A binder for this site on a bacterial polymerase nucleotidyl transferase domain-containing protein faced a mixed chemical problem: aromatic side chains, a helix rich in basic residues and a cluster of aspartates all shared one surface. The binders described here were never made or assayed, and their structures and effects on binding are computed predictions.

Target sequence: MDVKNKNKKWKSHKSYLEQLEHIGIHVQQAFLFGSYASGKNDEWSDIDLAIVSKDFIGNRFEDRNKIRKITLQVNSDISPMPYRPEDFNDSDYFVKGILKTGIRIV

Starting minibinder sequence: SVMFFIIGQLKDVVEDLKYIAKTEKDYEILKMAQNILRQAKNGEPNTDQIAKLAQKLYKSADEIKENPKKEIVLDLIKLLKRLLRRNQ

Folding the sequences together gives this model.
């Protein structure tokens, strides 16, 4: 999966994380999951990104909505999943999959 | 697996639709998306129904001016396309 030719698309997610900081969301952890983590990505694949921050309020709709505009403006190839730290553990089936097969990048 | 993550993300977008649905058309879209989610969770994705909803939304997406509704519809289209690619 780690290919130099994909560095432009991959580097743009670092700019995305910086933009989250600018709107007051300090990223404590970030995980790649899905096709990018498994190496099954192609040029059409989204970048599935779990974002862990205590600055999310814990309402799934509101947290997703808060970052939706920035995602579309900065890098619409990113599919972000926001989590508070206390929700990012293996009691959540989706998070368990991320912890099992994902790649931590922050 | 990738299907596991697509289904979970689809669940979240269906909940977003539930949160904002107001019109009869919104509830029609919601019901179609809920059916697709249920079938995919049961290991029996219906590619005809997935394609129908994606096409329906694709035709109308530019006419939606209201945020976050447009953004949620675009998210849904994206996930339906991913689901189709995995089941072709």
């Amino acid at each position: 999966m780690d290919v130099k030719n994909k560095n432009k698309k991959w580097k743009s997610h670092k700019s995305y994380l910086e933009q989250l900081e600018h709107i007051g969301i300090h990223v404590q952890q970030a995980f790649l999951f899905g096709s990018y983590a498994s190496g099954k990505n192609d040029e059409w694949s989204d970048i599935d990104l779990a974002i862990v921050s205590k600055d999310f309020i814990g309402n799934r709709f509101e947290d997703r909505n808060k970052i939706r505009k920035i995602t579309l403006q900065v890098n619409s190839d990113i599919s972000p999943m926001p989590y508070r730290p206390e929700d990012f553990n293996d009691s959540d089936y989706f998070v368990k999959g991320i912890l099992k097969t994902g790649i931590r990048i922050v | 697996s990738v299907m596991f993550f697509i289904i979970g993300q689809l669940k979240d977008v269906v909940e977003d639709l539930k949160y904002i649905a107001k019109t009869e058309k919104d509830y029609e879209i919601l019901k179609m998306a809920q059916n697709i989610l249920r079938q995919a969770k049961n290991g029996e994705p219906n590619t005809d129904q997935i394609a129908k909803l994606a096409q329906k939304l694709y035709k109308s997406a530019d006419e939606i001016k209201e945020n976050p509704k447009k953004e949620i519809v675009l998210d849904l289209i994206k996930l339906l396309k991913r689901l189709l690619r995995r089941n072709q």

The 88-residue binder met the target through helices 1 and 4. Each candidate was made from the running best, initially the starting design, and compared with it.

The mutation p.Lys78Asn was expected to hurt binding greatly. On helix 4, binder Lys78 had formed a salt bridge with target Asp46 and hydrogen bonds to target Ser79 and the Ser76 backbone. The variant could not be placed reliably, possibly because a short, neutral amide lacked the reach and charge to serve those partners. Lys78 was retained.

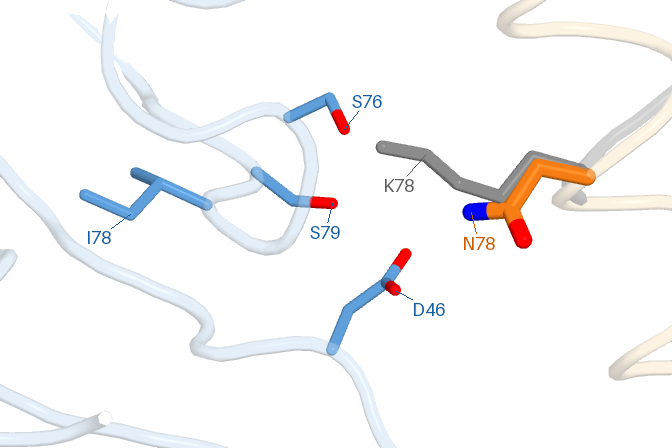
The p.Lys78Asn variant is laid onto the earlier pose, with the old side chain gray, the new one orange, and target Asp46, Ser76, Ile78 and Ser79 blue. Only one of the repeated predictions is pictured each time, with dashes for its possible hydrogen bonds; the discussion ignores those that don't recur across predictions.

On helix 1, p.Phe4Met was also expected to hurt considerably. Binder Phe4 had rested against target Tyr93 and Phe94, whereas methionine yielded no dependable model of the complex. A flexible hydrophobic chain was apparently a poor substitute for a flat ring beside these aromatic residues.

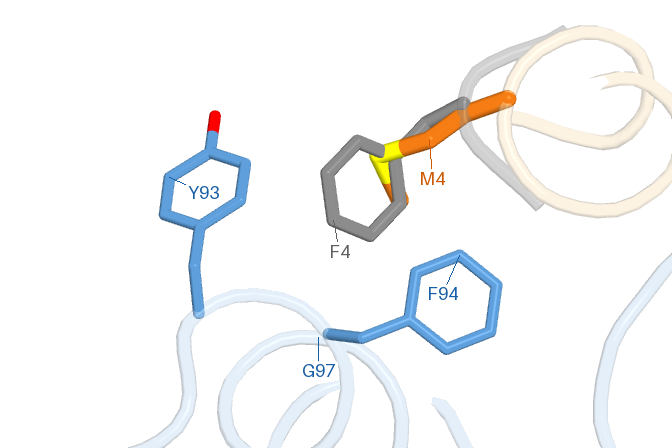
The p.Phe4Met site is shown with target Tyr93, Phe94 and Gly97.

The candidate carrying p.Glu71Leu was expected to help and became the running best. Binder Glu71, on helix 4, had lain against target Arg68 and Leu72 without forming a salt bridge. Leucine kept those neighbors and added target Lys69, while binder Asp75 gained packing against target Arg68. Despite its basic residues, this patch probably offered a nonpolar surface, built from leucine and the aliphatic stems of arginine and lysine.

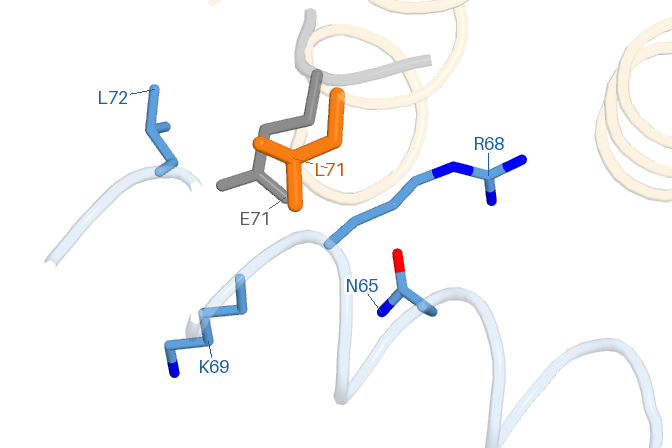
Target Asn65, Arg68, Lys69 and Leu72 are drawn around p.Glu71Leu.

With p.Lys11Arg, the change was expected to hurt, and lysine stayed. Either side chain at this helix 1 position only grazed target Arg60, and both carried a positive charge. The contacts did not explain the difference.

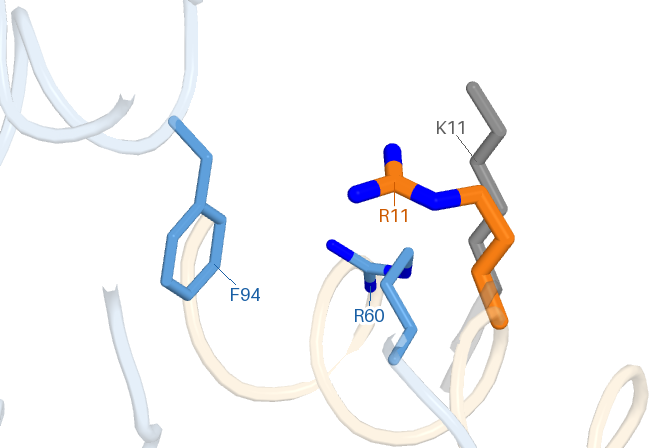
The p.Lys11Arg site appears with target Arg60 and Phe94.

Adding a hydroxyl through p.Phe5Tyr was expected to hurt. Binder Phe5, on helix 1, had nestled among target Phe33, Gly34, Phe94, Gly97 and Ile98, and tyrosine no longer reached Gly97 or Ile98. New packing of binder Gln9 on target Met81 and binder Ile72 on target Arg68 did not compensate. The largely nonpolar pocket seemed to accommodate the hydroxyl poorly.

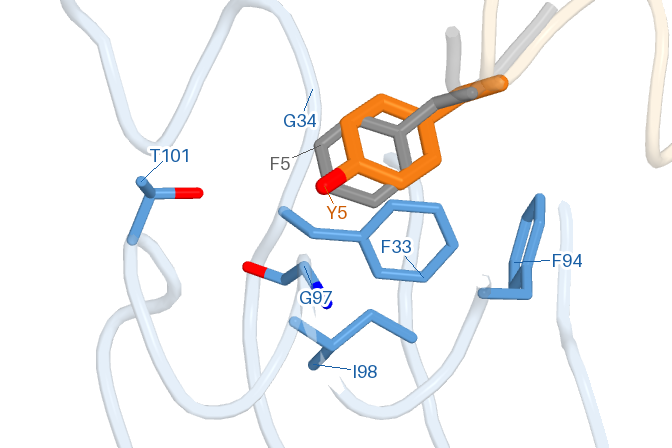
The mutation p.Phe5Tyr is shown among target Phe33, Gly34, Phe94, Gly97, Ile98 and Thr101.

One helical turn along, p.Gln9Val was expected to hurt severely. Binder Gln9 had made a hydrogen bond to Asp48 in a target strand, and with valine the binding arrangement became uncertain. The short, branched side chain could donate no such bond and may have left the carboxylate without a partner.

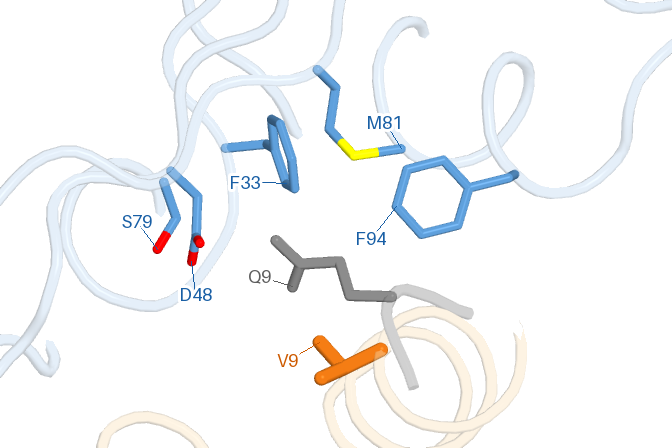
The p.Gln9Val variant is overlaid on the earlier pose, with target Phe33, Asp48, Ser79, Met81 and Phe94.

Enlarging a helix 4 side chain by p.Leu71Trp was expected to hurt, so leucine was kept. Tryptophan touched target Arg68, Lys69 and Leu72 just as leucine had, and binder Asp75 gained a salt bridge to target Arg64. These contacts gave no clear cause, although a compact aliphatic group may have fitted the patch more comfortably than an indole.

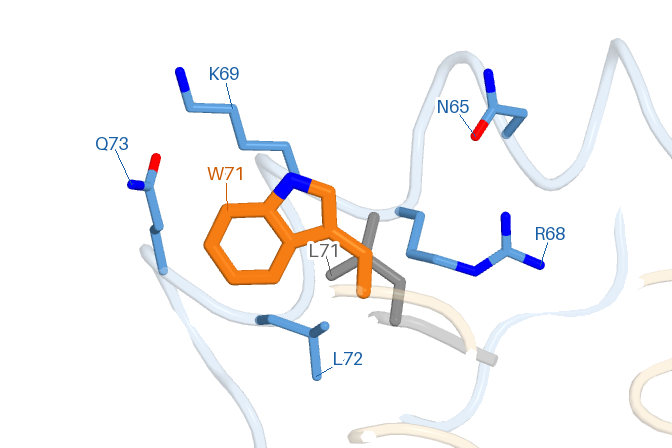
Target Asn65, Arg68, Lys69, Leu72 and Gln73 are shown beside p.Leu71Trp.

The helix 1 mutation p.Tyr19Val was expected to hurt. Valine still met target Phe61, as tyrosine had, but binder Ile72 exchanged its contact with that ring for one with target Arg68. The smaller side chain probably covered Phe61 less fully and altered the packing around it.

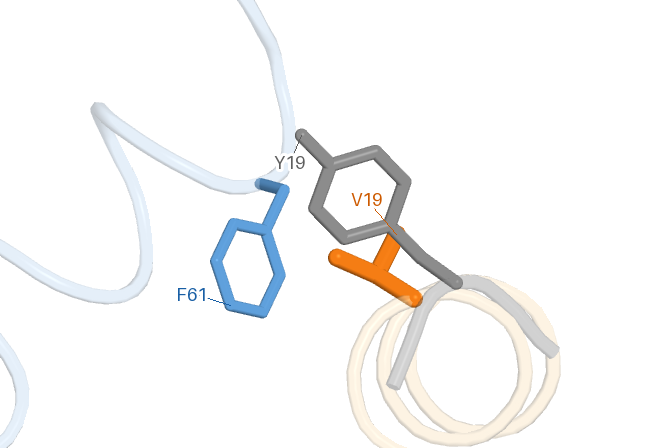
The p.Tyr19Val site is drawn with target Phe61.

At the same position, p.Tyr19Lys was expected to hurt greatly. Lysine also reached target Phe61, but the hydrogen bond from binder Gln9 to target Asp48 disappeared. Besides removing a ring, the mutation brought positive charge toward a basic target helix, which might account for the larger penalty. Tyr19 remained in the running best.

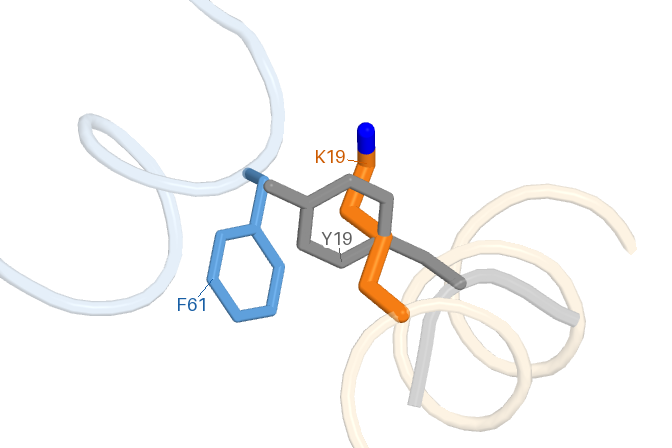
Target Phe61 is shown next to p.Tyr19Lys.

The candidate with p.Phe4Ile was expected to hurt substantially. Where binder Phe4 had leaned on target Tyr93 and Phe94, isoleucine gave no trustworthy placement of the binder. Together with the methionine result, this suggested that the position needed aromatic shape as well as hydrophobicity.

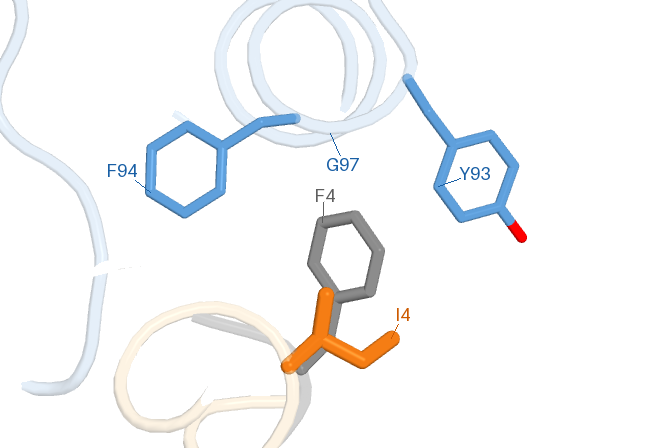
The mutation p.Phe4Ile appears with target Tyr93, Phe94 and Gly97.

On helix 4, p.Pro68Asp was expected to help, and it joined Leu71 in the running best. Aspartate preserved proline's contacts with target Phe61 and Asn65 and added a hydrogen bond to Asn65. Binder Asp16 also gained packing against target Arg64. The benefit plausibly came from offering the target amide an acceptor that the proline side chain lacked.

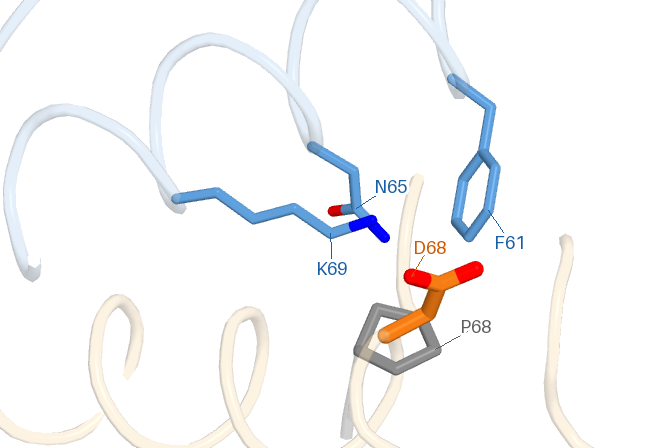
Target Phe61, Asn65 and Lys69 are drawn around p.Pro68Asp.

The mutation p.Leu79Lys was expected to help and was carried forward as well. Binder Leu79, on helix 4, had no persistent target contact, and lysine merely brushed target Ser79. Elsewhere, binder Leu71 and Ile72 settled against target Asn65, binder Asp16 moved its packing from target Arg64 to Arg68, and binder Asp12 lost its salt bridge to target Arg60. The gain may therefore have been indirect, since the lysine's own contact did little to explain it.

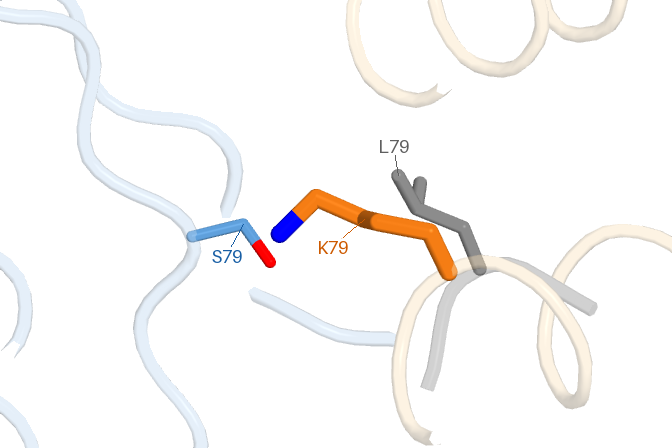
The binder mutation p.Leu79Lys is shown with target Ser79.

Introducing an imidazole by p.Asp68His was expected to hurt. Binder Asp68 had touched and hydrogen-bonded to target Asn65, whereas histidine made no lasting contact. Binder Leu71 and Ile72 also lost touch with Asn65, although the salt bridge from binder Asp12 to target Arg60 returned. Aspartate, which was retained, seemed to hold this part of helix 4 against the target.

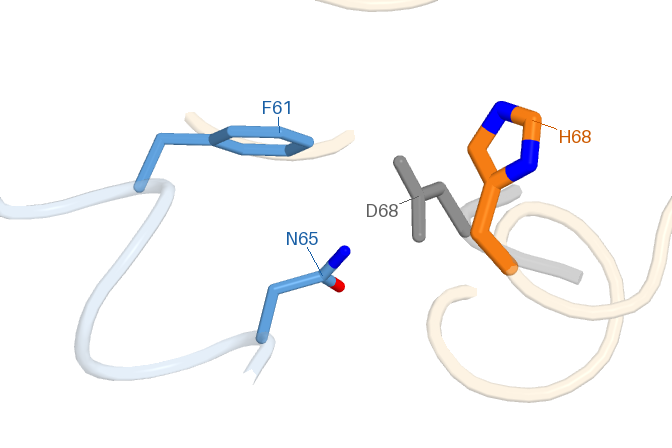
The p.Asp68His site appears with target Phe61 and Asn65.

In helix 1, p.Gly8Ile was expected to hurt. Binder Gly8 had only skimmed target Phe94, while isoleucine pressed against both Met81 and Phe94. The binder shifted, however, separating its Val2 from target Ser35 and its Phe5 from target Gly34 and Gly97. The added bulk probably kept the helix from seating as before.

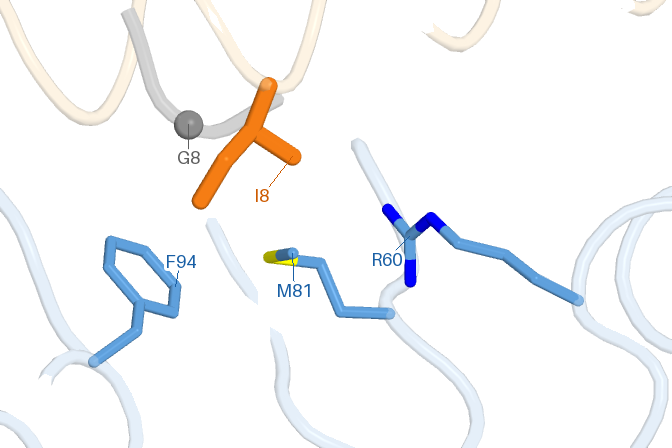
Target Arg60, Met81 and Phe94 are shown around p.Gly8Ile.

An aromatic replacement, p.Gly8Phe, was likewise expected to hurt. The ring reached target Arg60 and Met81, but the binder moved again: its Val2 left target Ser35, its Phe5 left target Phe33 and Gly34, and its Lys79 approached the like charge of target Arg64. Glycine was kept, its lack of a side chain apparently allowing a close approach.

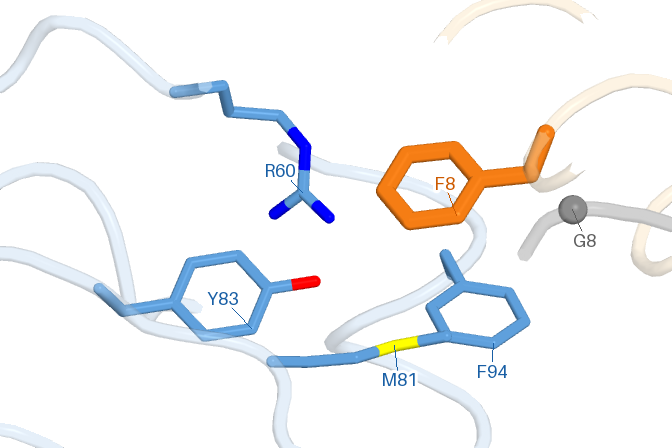
The mutation p.Gly8Phe is drawn with target Arg60, Met81, Tyr83 and Phe94.

The candidate bearing p.Phe5Leu was expected to hurt severely. Of the target pocket that had held binder Phe5, leucine touched only Phe94. In the displaced complex, binder Glu15 found target Phe61 and Arg64, but binder Gln9 lost its hydrogen bond to target Asp48 and binder Val2 left target Ser35. Given the milder effect of tyrosine, the pocket appeared to prefer a ring, ideally an unsubstituted one.

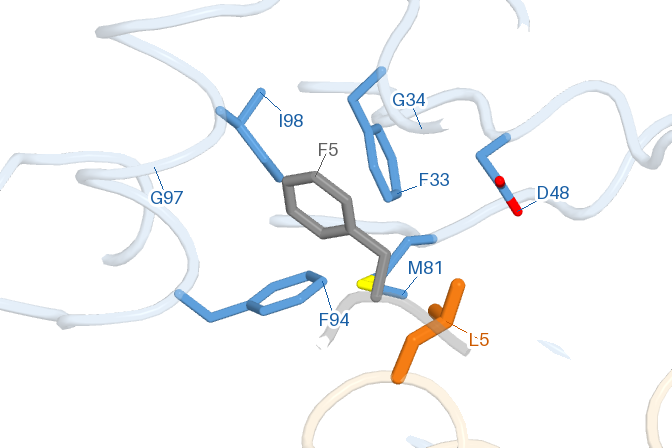
The p.Phe5Leu site is shown with target Phe33, Gly34, Asp48, Met81, Phe94, Gly97 and Ile98.

Near the end of helix 4, p.Arg85Gly was expected to hurt greatly. In the running best, binder Arg85 lay only lightly against target Trp44 and Ser45, and glycine made no consistent contact. The binder nevertheless repositioned, parting its Phe4 from target Phe94 and its Phe5 from target Phe33. The faint local contacts did not explain so large an effect; glycine may have loosened the helix, or the lost charge may have complemented the acidic target loop.

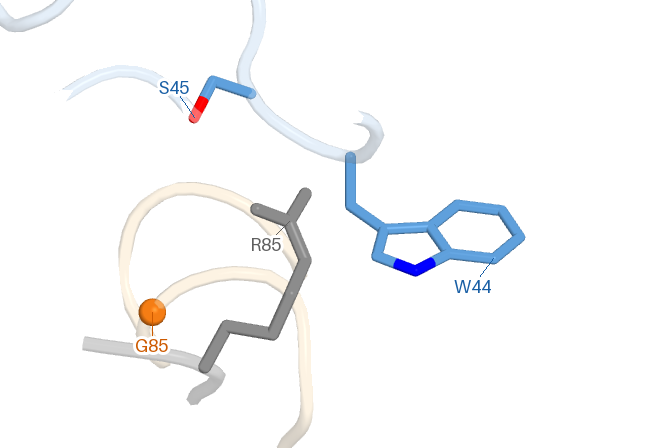
Target Trp44 and Ser45 are drawn beside p.Arg85Gly.

A turn earlier, p.Arg82Tyr was expected to hurt considerably. Binder Arg82 had formed salt bridges with target Asp46 and Asp48 and a hydrogen bond to target Ser79. Tyrosine instead hydrogen-bonded to target Ser35 and lay against Ser45. Binder Lys79 picked up target Asp46 and Ser79, but binder Asp12 lost its salt bridge to target Arg64. A neutral phenol seemed unable to replace a guanidinium group spanning the aspartates.

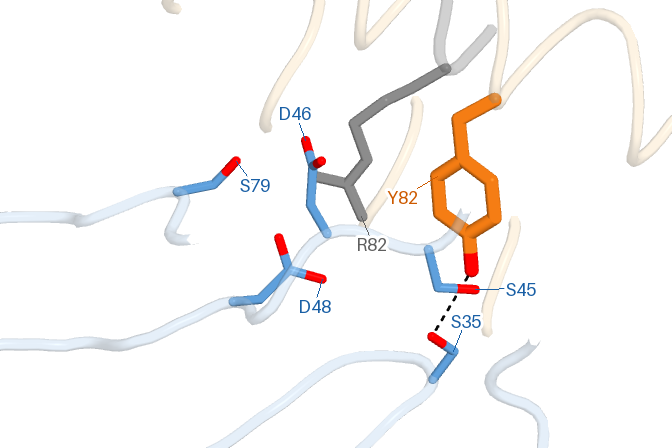
The mutation p.Arg82Tyr appears with target Ser35, Ser45, Asp46, Asp48 and Ser79.

With p.Ile72Ser, the change was expected to hurt substantially. Binder Ile72, on helix 4, had sat against target Phe61 and Asn65, and the serine variant had no well-defined bound position. A small polar group probably removed hydrophobic cover from Phe61 and may also have weakened the binder's own packing.

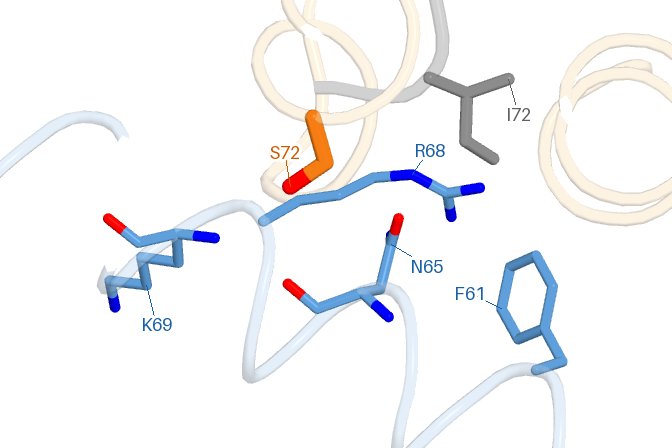
The p.Ile72Ser variant is superposed on the earlier pose, with target Phe61, Asn65, Arg68 and Lys69.

The best design overall carried p.Glu71Leu + p.Pro68Asp + p.Leu79Lys. Together these mutations were expected to help binding greatly relative to the start, and the interface was modelled with confidence.

Final minibinder sequence: SVMFFIIGQLKDVVEDLKYIAKTEKDYEILKMAQNILRQAKNGEPNTDQIAKLAQKLYKSADEIKENDKKLIVLDLIKKLKRLLRRNQ

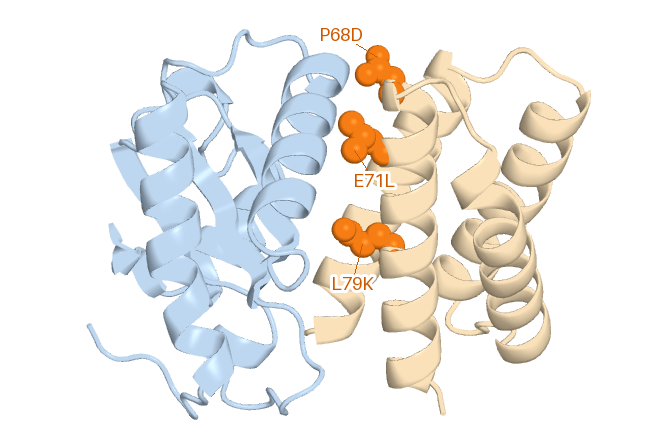
The whole final complex is shown with the target pale blue, the binder pale orange, and side chains that differ from the start as orange spheres.

On binder helix 1, the predictions favored phenylalanine at positions 4 and 5 for the aromatic region around target Phe94, glycine at position 8 for close approach, and Gln9 as a donor to target Asp48. Target Phe61 was best covered by an aromatic binder Tyr19 and a hydrophobic Ile72. Binder Asp12, Asp16 and Asp75 supplied negative charge to target Arg64 and Arg68, although those binder positions were never varied.

On helix 4, the predictions favored an acceptor, Asp68, for target Asn65 and a medium-sized aliphatic residue, Leu71, beside target Leu72. They also favored the long cationic side chains of binder Lys78 and Arg82 at the target's Asp46 and Asp48 cluster, with binder Lys79 and Arg85 at the margin. The changes to avoid were removing the rings at binder positions 4, 5 and 19, adding a hydroxyl at 5, placing bulky groups at 8 or 71, making 72 small and polar, giving up the hydrogen bonds at 9 or 68, and neutralizing 78, 82 or 85.